# Fitting a helical minibinder to the copper chaperone PCu(A)C

A surface made of strands and loops poses a mixed chemical problem. At this site on PCu(A)C, a copper chaperone from Psychromonas, prolines and methionines lie among histidines and exposed backbone groups, so a binder must cover nonpolar patches without stranding polar atoms.

Target sequence, possibly a single domain: MKLINSLFLTTTLLLSCLANATTFSVEDAYIRATPPHTQNTAAFMHINNNSDKSLKLVAASSDIAERVELHSHTMSDGMMKMRQVDDIAINANAYTELRPGSFHVMFFDLKAPLAEGTTIKLKLYFDNGDEIIVDAPVKKITMQTKIKHNH

Starting binder, 93 residues: NEKLLRELKKMEDFSLKKASEALSKESSKKTLEALSGLRMMLEMYYLQIAEALEKGDDKKALTLMKGAVEQLKEFFDEETVEELKKIYEEANQ

Structure prediction before any mutation:
């Protein structure tokens, strides 16, 4: 009886560890504080795919906005412009960065301004049917030096 | 409003060109992230201005253009901000 209970407990712990290590993780999530008069913002994160299978982020949601889209930058008429994409791929045993100027999650028609120092819950939907909730702190951009006028 | 669209395009082209030029010259990771964030903030302003114009809400578009100029004071030097102010003032006439 005692040996069976020990084996069962050990097996349960191992299964839990393996389940967490075999899919994917989301790290360093944050969302931009809203600039004055704006009702749109973006979220950024690092997505690891620890599996042998390709993974795609296909949607996101949050209570802060009804309209949430996946975006990237593409060339249009010789300029890099933001546009909506259907998904964001994370290759097997690789990672994808969602960062300013790259892939990102866009939020439109925010219900309220987002102030620095708050945290927003984001729900992420993947093509394998998995769903993840992440906590995204609200952050501002800061710069040390200003961009100078060239002549 | 044809004048408003013209002045909006001037502001967009000028501000994004300035941000893109700064990005192309910068090698510091922290500064590159901040400049990329600035470019995205500008793009989000211009998307929201375009949406307002599609709805015929010129007043909202002008308010957002003014807000963009005010935010850019934190990122651009005074000469650049003065050019952006002139574009806004022309649009608002």
């Amino acid at each position: 009886m005692k040996l069976i209970n020990s084996l069962f407990l050990t097996t349960t712990l191992l299964l839990s560890c393996l389940a967490n290590a075999t899919t994917f993780s989301v790290e360093d999530a944050y969302i931009r504080a809203t600039p004055p008069h704006t009702q749109n913002t973006a979220a950024f994160m690092h997505i690891n795919n620890n599996s042998d299978k390709s993974l795609k982020l296909v949607a996101a949601s949050s209570d802060i906005a009804e309209r949430v889209e996946l975006h990237s930058h593409t060339m249009s008429d010789g300029m890099m412009k933001m546009r909506q994409v259907d998904d964001i791929a994370i290759n097997a045993n690789a990672y994808t960065e969602l960062r300013p100027g790259s892939f990102h999650v866009m939020f439109f028609d925010l219900k309220a301004p987002l102030a620095e120092g708050t945290t927003i819950k984001l729900k992420l939907y993947f093509d394998n049917g998995d769903e993840i909730i992440v906590d995204a702190p609200v952050k501002k951009i800061t710069m040390q030096t200003k961009i100078k006028h060239n002549h | 409003n044809e004048k408003l669209l013209r002045e909006l395009k001037k502001m967009e082209d000028f501000s994004l060109k300035k941000a893109s030029e700064a990005l192309s010259k910068e090698s510091s990771k922290k500064t590159l992230e901040a400049l990329s964030g600035l470019r995205m903030m500008l793009e989000m302003y211009y998307l929201q201005i375009a949406e307002a114009l599609e709805k015929g809400d010129d007043k909202k578009a002008l308010t957002l253009m003014k807000g963009a100029v005010e935010q850019l004071k934190e990122f651009f030097d005074e000469e650049t901000v003065e050019e952006l102010k002139k574009i806004y003032e022309e649009a608002n006439q």

All structures and binding outcomes here were computed, not measured. Each mutant was compared with the parent, the best design up to that point. Mutated residues belong to the binder, and the partners they touch belong to the target.

## Valine in place of Met41

Met41, in helix 2, packed against target Pro35. With valine there, predicted affinity fell sharply, and no reliable binding pose emerged. The short, branched side chain probably lacked methionine's reach.

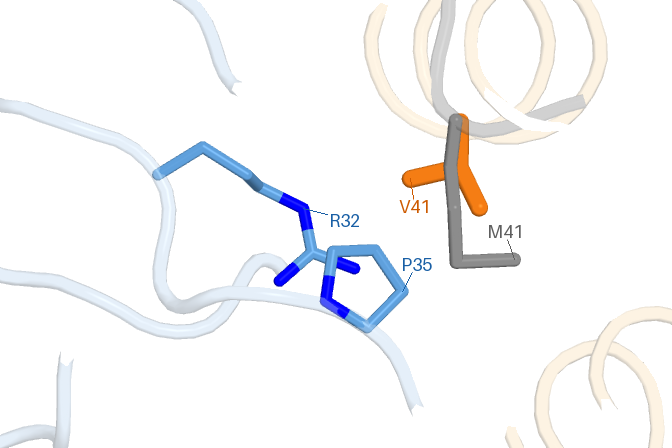
Valine in place of Met41 near target Arg32 and Pro35, with the old side chain gray, the new one orange and target residues blue. Here and below, any dashes link polar atoms that lie close in one sampled model; the text counts only contacts that most of the models share.

## Tryptophan in place of both Leu16 and Phe76

Leu16, in helix 1, grazed target Met79, while the loop residue Phe76 rested on Ile147. The predicted effect was strongly negative. The model could not place this mutant confidently, perhaps because one or both bulky indoles did not fit.

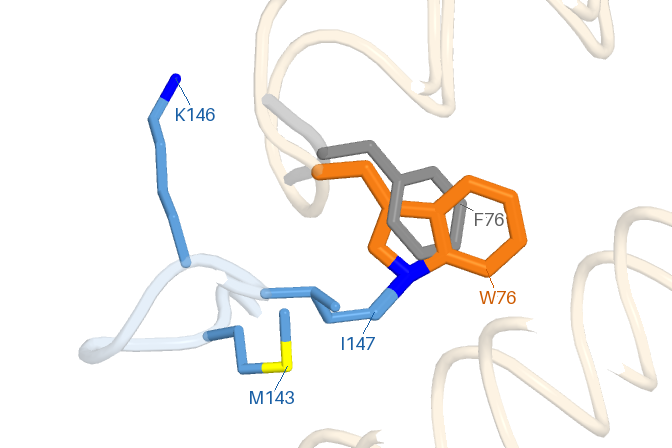
Tryptophan in place of Phe76, near target Met143, Lys146 and Ile147.

## Glutamate in place of Gln71

Gln71, in helix 3, lay against target Pro36. Predicted affinity increased, and this mutant became the parent. Glu71 touched both Pro35 and Pro36, and binder Glu33 gained packing on Pro100, although some contacts elsewhere lapsed. Better seating may explain the gain, since the new charge formed no salt bridge with the target.

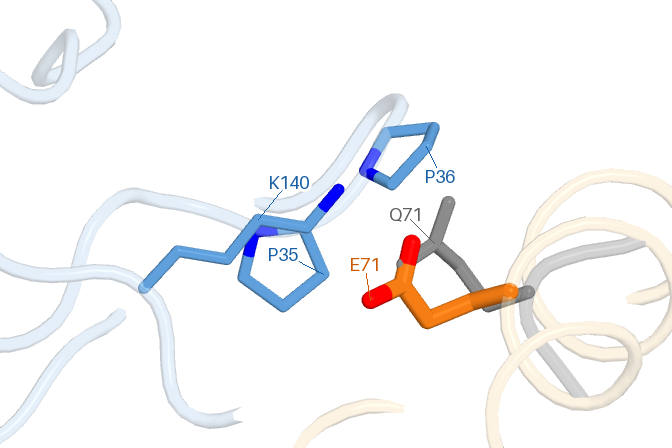
Glutamate in place of Gln71, near target Pro35, Pro36 and Lys140.

## Asparagine in place of Asp77 and threonine in place of Glu79

Asp77, in the loop before helix 4, hydrogen-bonded to the backbone of target Ile147 and His149 and packed on Lys148 and His149. Glu79 also touched His149. Computed binding went down steeply, leaving no dependable pose. Removing two carboxylates beside this lysine- and histidine-rich tail may have been costly, though neither mutation was tested alone.

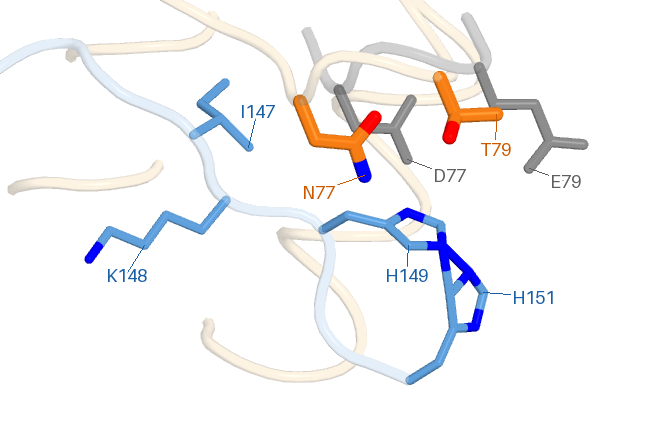
Asparagine in place of Asp77 and threonine in place of Glu79, near target Ile147, Lys148 and His149.

## Glutamate in place of Ala50

Ala50, in helix 2, had no consistent partner on the target. Predicted affinity decreased. Glu50 found no partner either, while binder Leu35 lost Met143 and Ile147 and other contacts rearranged. The effect seemed indirect, and the contacts did not reveal its cause.

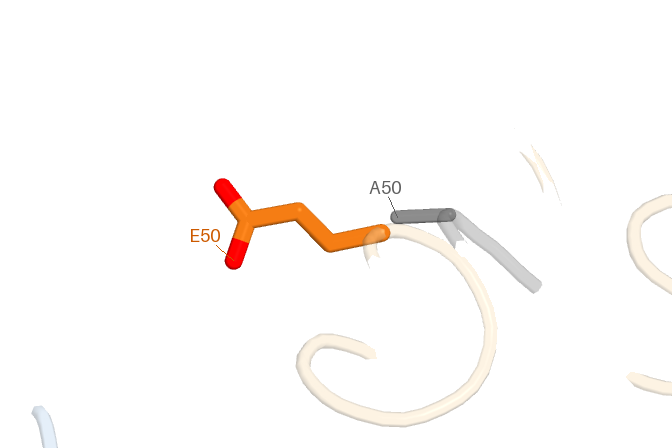
Glutamate in place of Ala50, with no target residue close enough to draw.

## Aspartate in place of Glu43 and lysine in place of Glu79

Glu43, in helix 2, hydrogen-bonded to target His73 and packed on Met82, while Glu79 lay against His149. The modelled interface deteriorated markedly. Asp43 kept the hydrogen bond but no longer reached Met82, and Lys79 still touched His149. Either the shorter side chain or the reversed charge could have been responsible.

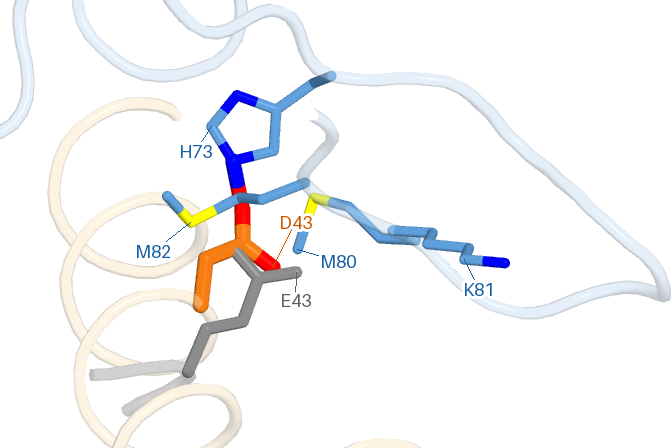
Aspartate in place of Glu43, near target His73 and Met82.

## Alanine in place of Gly37

Gly37, in helix 2, made a backbone hydrogen bond to target Arg32. Predicted affinity was essentially unchanged, so the parent was retained. Ala37 packed on Pro100 and Ile141, apparently an even trade for the lost bond.

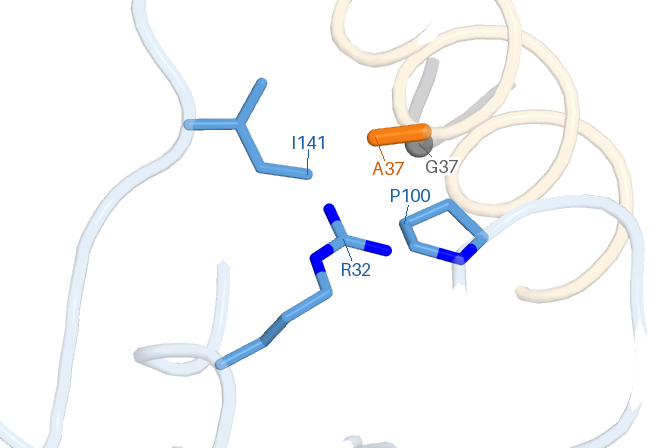
Alanine in place of Gly37, near target Arg32, Pro100 and Ile141.

## Glutamine in place of Glu33 and tryptophan in place of Glu74

Glu33, in helix 2, hydrogen-bonded to target Tyr30 and packed on Pro100. Glu74, in helix 3, formed a salt bridge with Lys140. Predicted affinity fell a long way, and the pose became uncertain. Tryptophan cannot form that bridge and glutamine is a weaker hydrogen-bond acceptor, so both mutations were plausible causes.

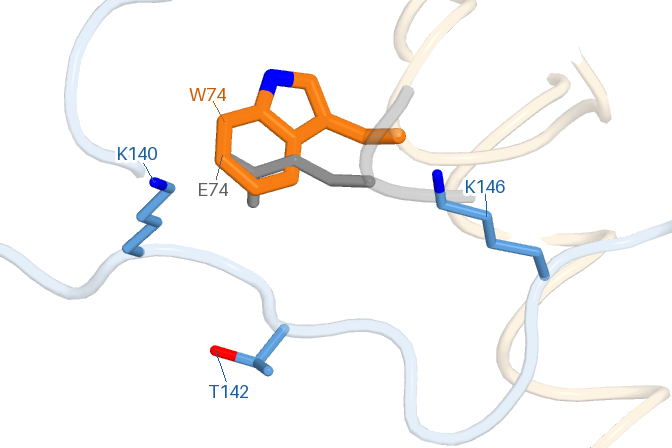
Tryptophan in place of Glu74, near target Lys140, Thr142 and Lys146.

## Glutamate in place of Ser36 and aspartate in place of Thr80

Ser36, in helix 2, sat against target Pro100, and Thr80, in helix 4, by now only brushed His149. The modelled interface improved, and both mutations were carried forward. Glu36 covered Pro100 and Gly101, Asp80 packed on and hydrogen-bonded to His149, and binder Glu79 gained a hydrogen bond to the same histidine. Longer reach and an added carboxylate may each have helped, but their shares could not be separated.

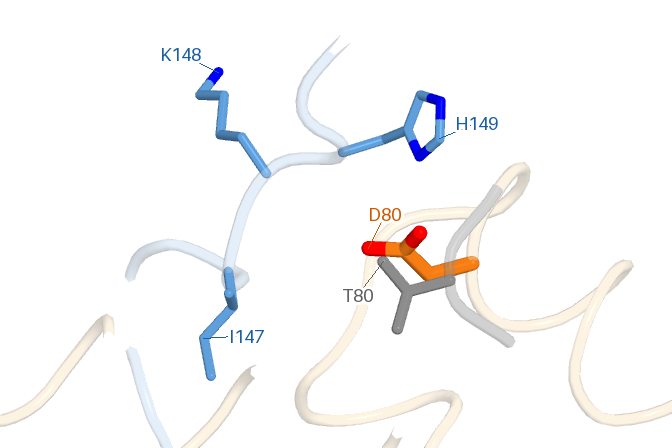
Aspartate in place of Thr80, near target Ile147, Lys148 and His149.

## Glutamine in place of Leu47

Leu47, in helix 2, made only glancing contact with target Met82. Computed binding held about level, and the parent stood. Gln47 touched Met82 just as lightly, suggesting a peripheral position indifferent to this change in polarity.

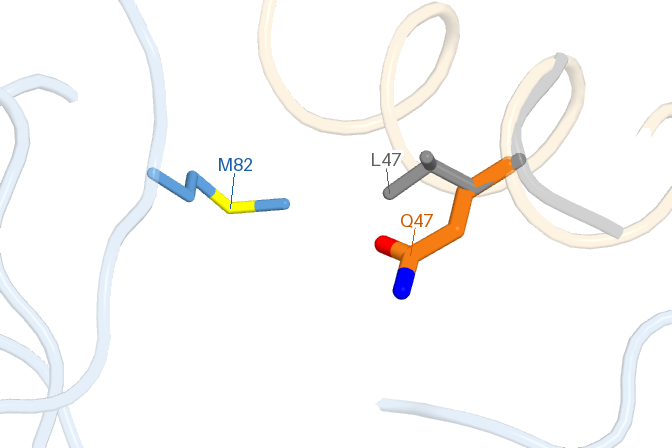
Glutamine in place of Leu47, beside target Met82.

## Arginine in place of Ala19 and lysine in place of Glu36

Ala19, in helix 1, skimmed target Ile147, and Glu36 lay across Pro100 and Gly101. The predicted effect was severely negative, with no credible pose. Arginine may have crowded Ile147, or lysine may have been repelled by nearby target Arg99.

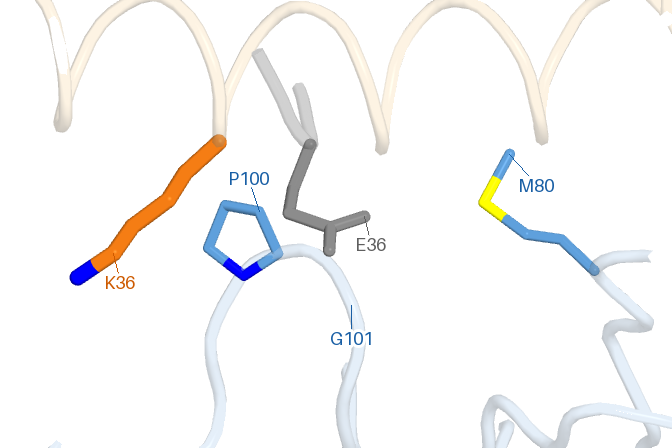
Lysine in place of Glu36, near target Met80, Pro100 and Gly101.

## Leucine in place of Glu36 and asparagine in place of Phe75

Glu36 packed on target Pro100 and Gly101. Phe75, in helix 3, packed on Met143 and shared a backbone hydrogen bond with Ile147. Predicted affinity decreased greatly. Leu36 touched only Pro100, while Asn75 kept both partners. A small amide probably covered methionine less well than an aromatic ring, although the leucine may also have contributed.

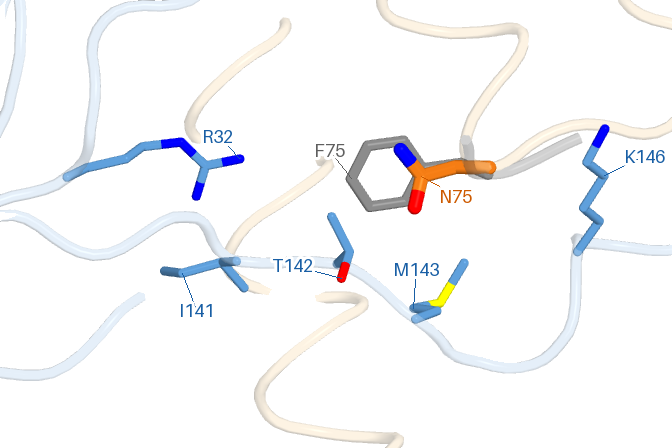
Asparagine in place of Phe75, near target Ile141, Met143 and Lys146.

## Methionine in place of Gly67

Gly67, in helix 3, lay just within reach of target Pro36 and His37. Computed binding went far down. Met67 packed on His37, but binder Met41 lost Arg32 and binder Met44 lost Asn40. The added bulk probably wedged the surfaces apart.

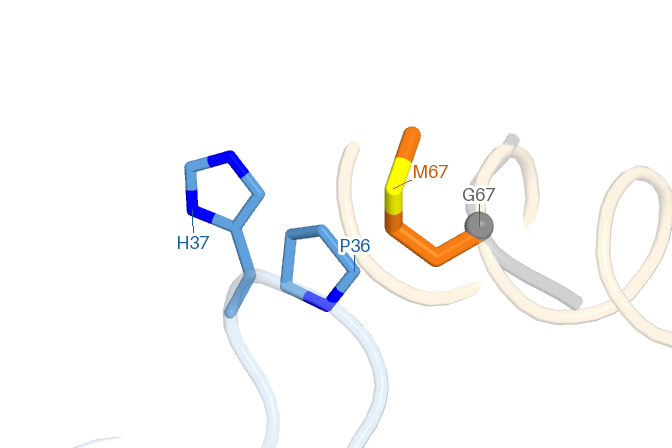
Methionine in place of Gly67, near target Pro36 and His37.

## Leucine in place of Gln48

Gln48, in helix 2, packed on target Thr38. The modelled interface deteriorated badly. Leu48 still touched Thr38, but contacts shifted elsewhere, and binder Leu35 lost Ile147. Glutamine had hydrogen-bonded to the Gln39 backbone in the starting design, suggesting a polar setting ill suited to leucine.

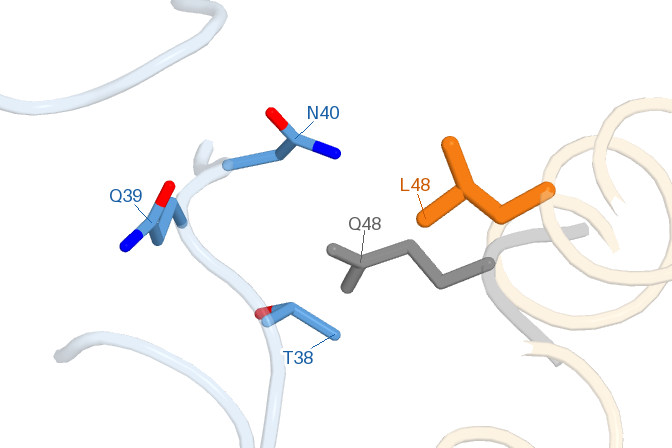
Leucine in place of Gln48, near target Thr38, Gln39 and Asn40.

## Valine in place of Leu38

Leu38, in helix 2, had only marginal contact with target Arg32 and Ile147. Predicted affinity rose, making this mutant the parent. Val38 packed on Ile141, and binder Phe75 regained that same partner, though Arg32 lost its contacts with binder Gly37 and Met41. The smaller side chain probably let the nonpolar groups nest more closely.

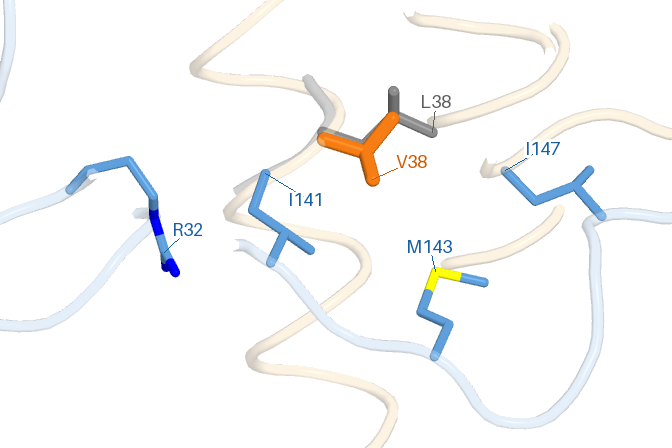
Valine in place of Leu38, near target Arg32, Ile141, Met143 and Ile147.

## Phenylalanine in place of Met40 and glutamine in place of Glu74

Met40, in helix 2, nestled among target Phe44, His73, Pro100 and His104, while Glu74 now just grazed Lys146. Predicted affinity fell heavily. The binder shifted, and Phe40 met Arg32, Pro35, Phe44 and Ile141, while Gln74 made only faint contacts. A rigid ring may not have fitted methionine's pocket, but the lost charge could also have mattered.

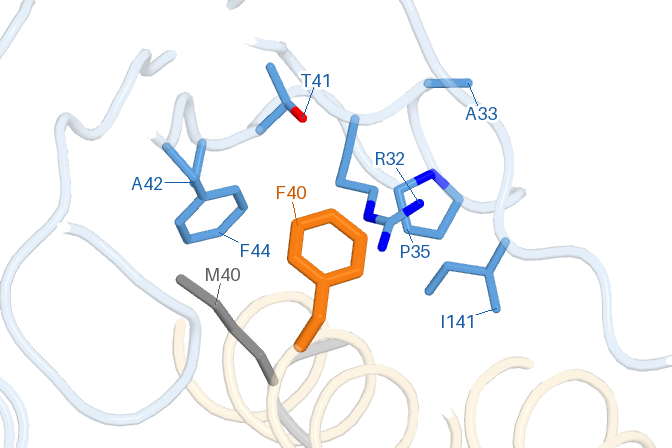
Phenylalanine in place of Met40, near target Arg32, Pro35, Phe44 and Ile141.

## Asparagine in place of Gly37 and threonine in place of Met41

Gly37 now lightly touched target Pro100 and Ile141, and Met41 packed on Pro35 and Ile141. The predicted effect was negative and large. Both new residues hydrogen-bonded to Arg32, Asn37 through its backbone, but Ile141 lost contact with binder positions 38 and 41. As with valine earlier, shortening residue 41 probably sacrificed packing, although asparagine may have added to the cost.

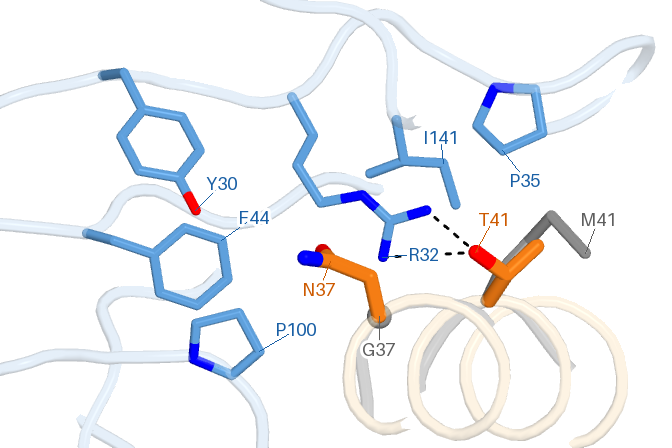
Asparagine in place of Gly37 and threonine in place of Met41, near target Arg32, Pro35, Pro100 and Ile141.

## The final design

The best design carried glutamate in place of both Ser36 and Gln71, valine in place of Leu38, and aspartate in place of Thr80. Its predicted affinity was far above that of the start, and its interface was modelled with confidence.

Final sequence: NEKLLRELKKMEDFSLKKASEALSKESSKKTLEALEGVRMMLEMYYLQIAEALEKGDDKKALTLMKGAVEELKEFFDEEDVEELKKIYEEANQ

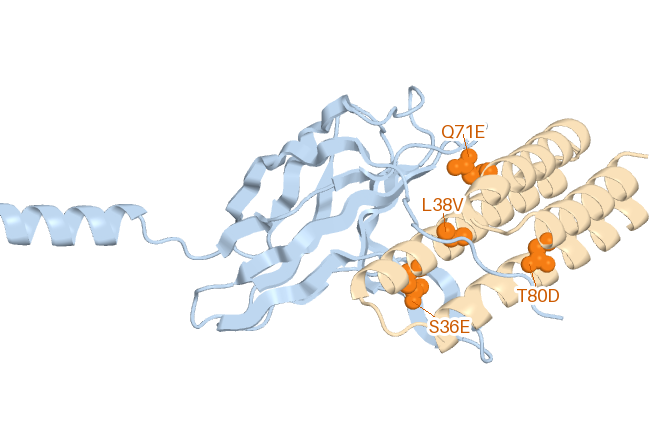
The final complex, with the target pale blue, the binder pale orange and side chains that differ from the start as orange spheres.

## What the target wants from a binder

The predictions favored a nonpolar center on binder helix 2: flexible Met40 against target Phe44 and its neighbors, long Met41 on Pro35 and Ile141, and compact Val38 on Ile141. Binder Leu35, Phe75 and Phe76 extended this cover over target Met143 and Ile147.

Around that center they favored polar side chains. These included binder Glu33 at target Tyr30, Glu36 at Pro100, Glu43 at His73, Gln48 at Gln39 and Glu71 at Pro35, with acidic residues at binder positions 77, 79 and 80 facing His149. Much of the evidence for the acids came from paired mutations.

They disfavored shortening binder Met41, adding bulk at Gly67, putting leucine at 48 or glutamate at 50, and, less certainly, removing or reversing the interface's negative charges. New contacts alone were a poor guide, since several mutants gained them while predicted affinity fell.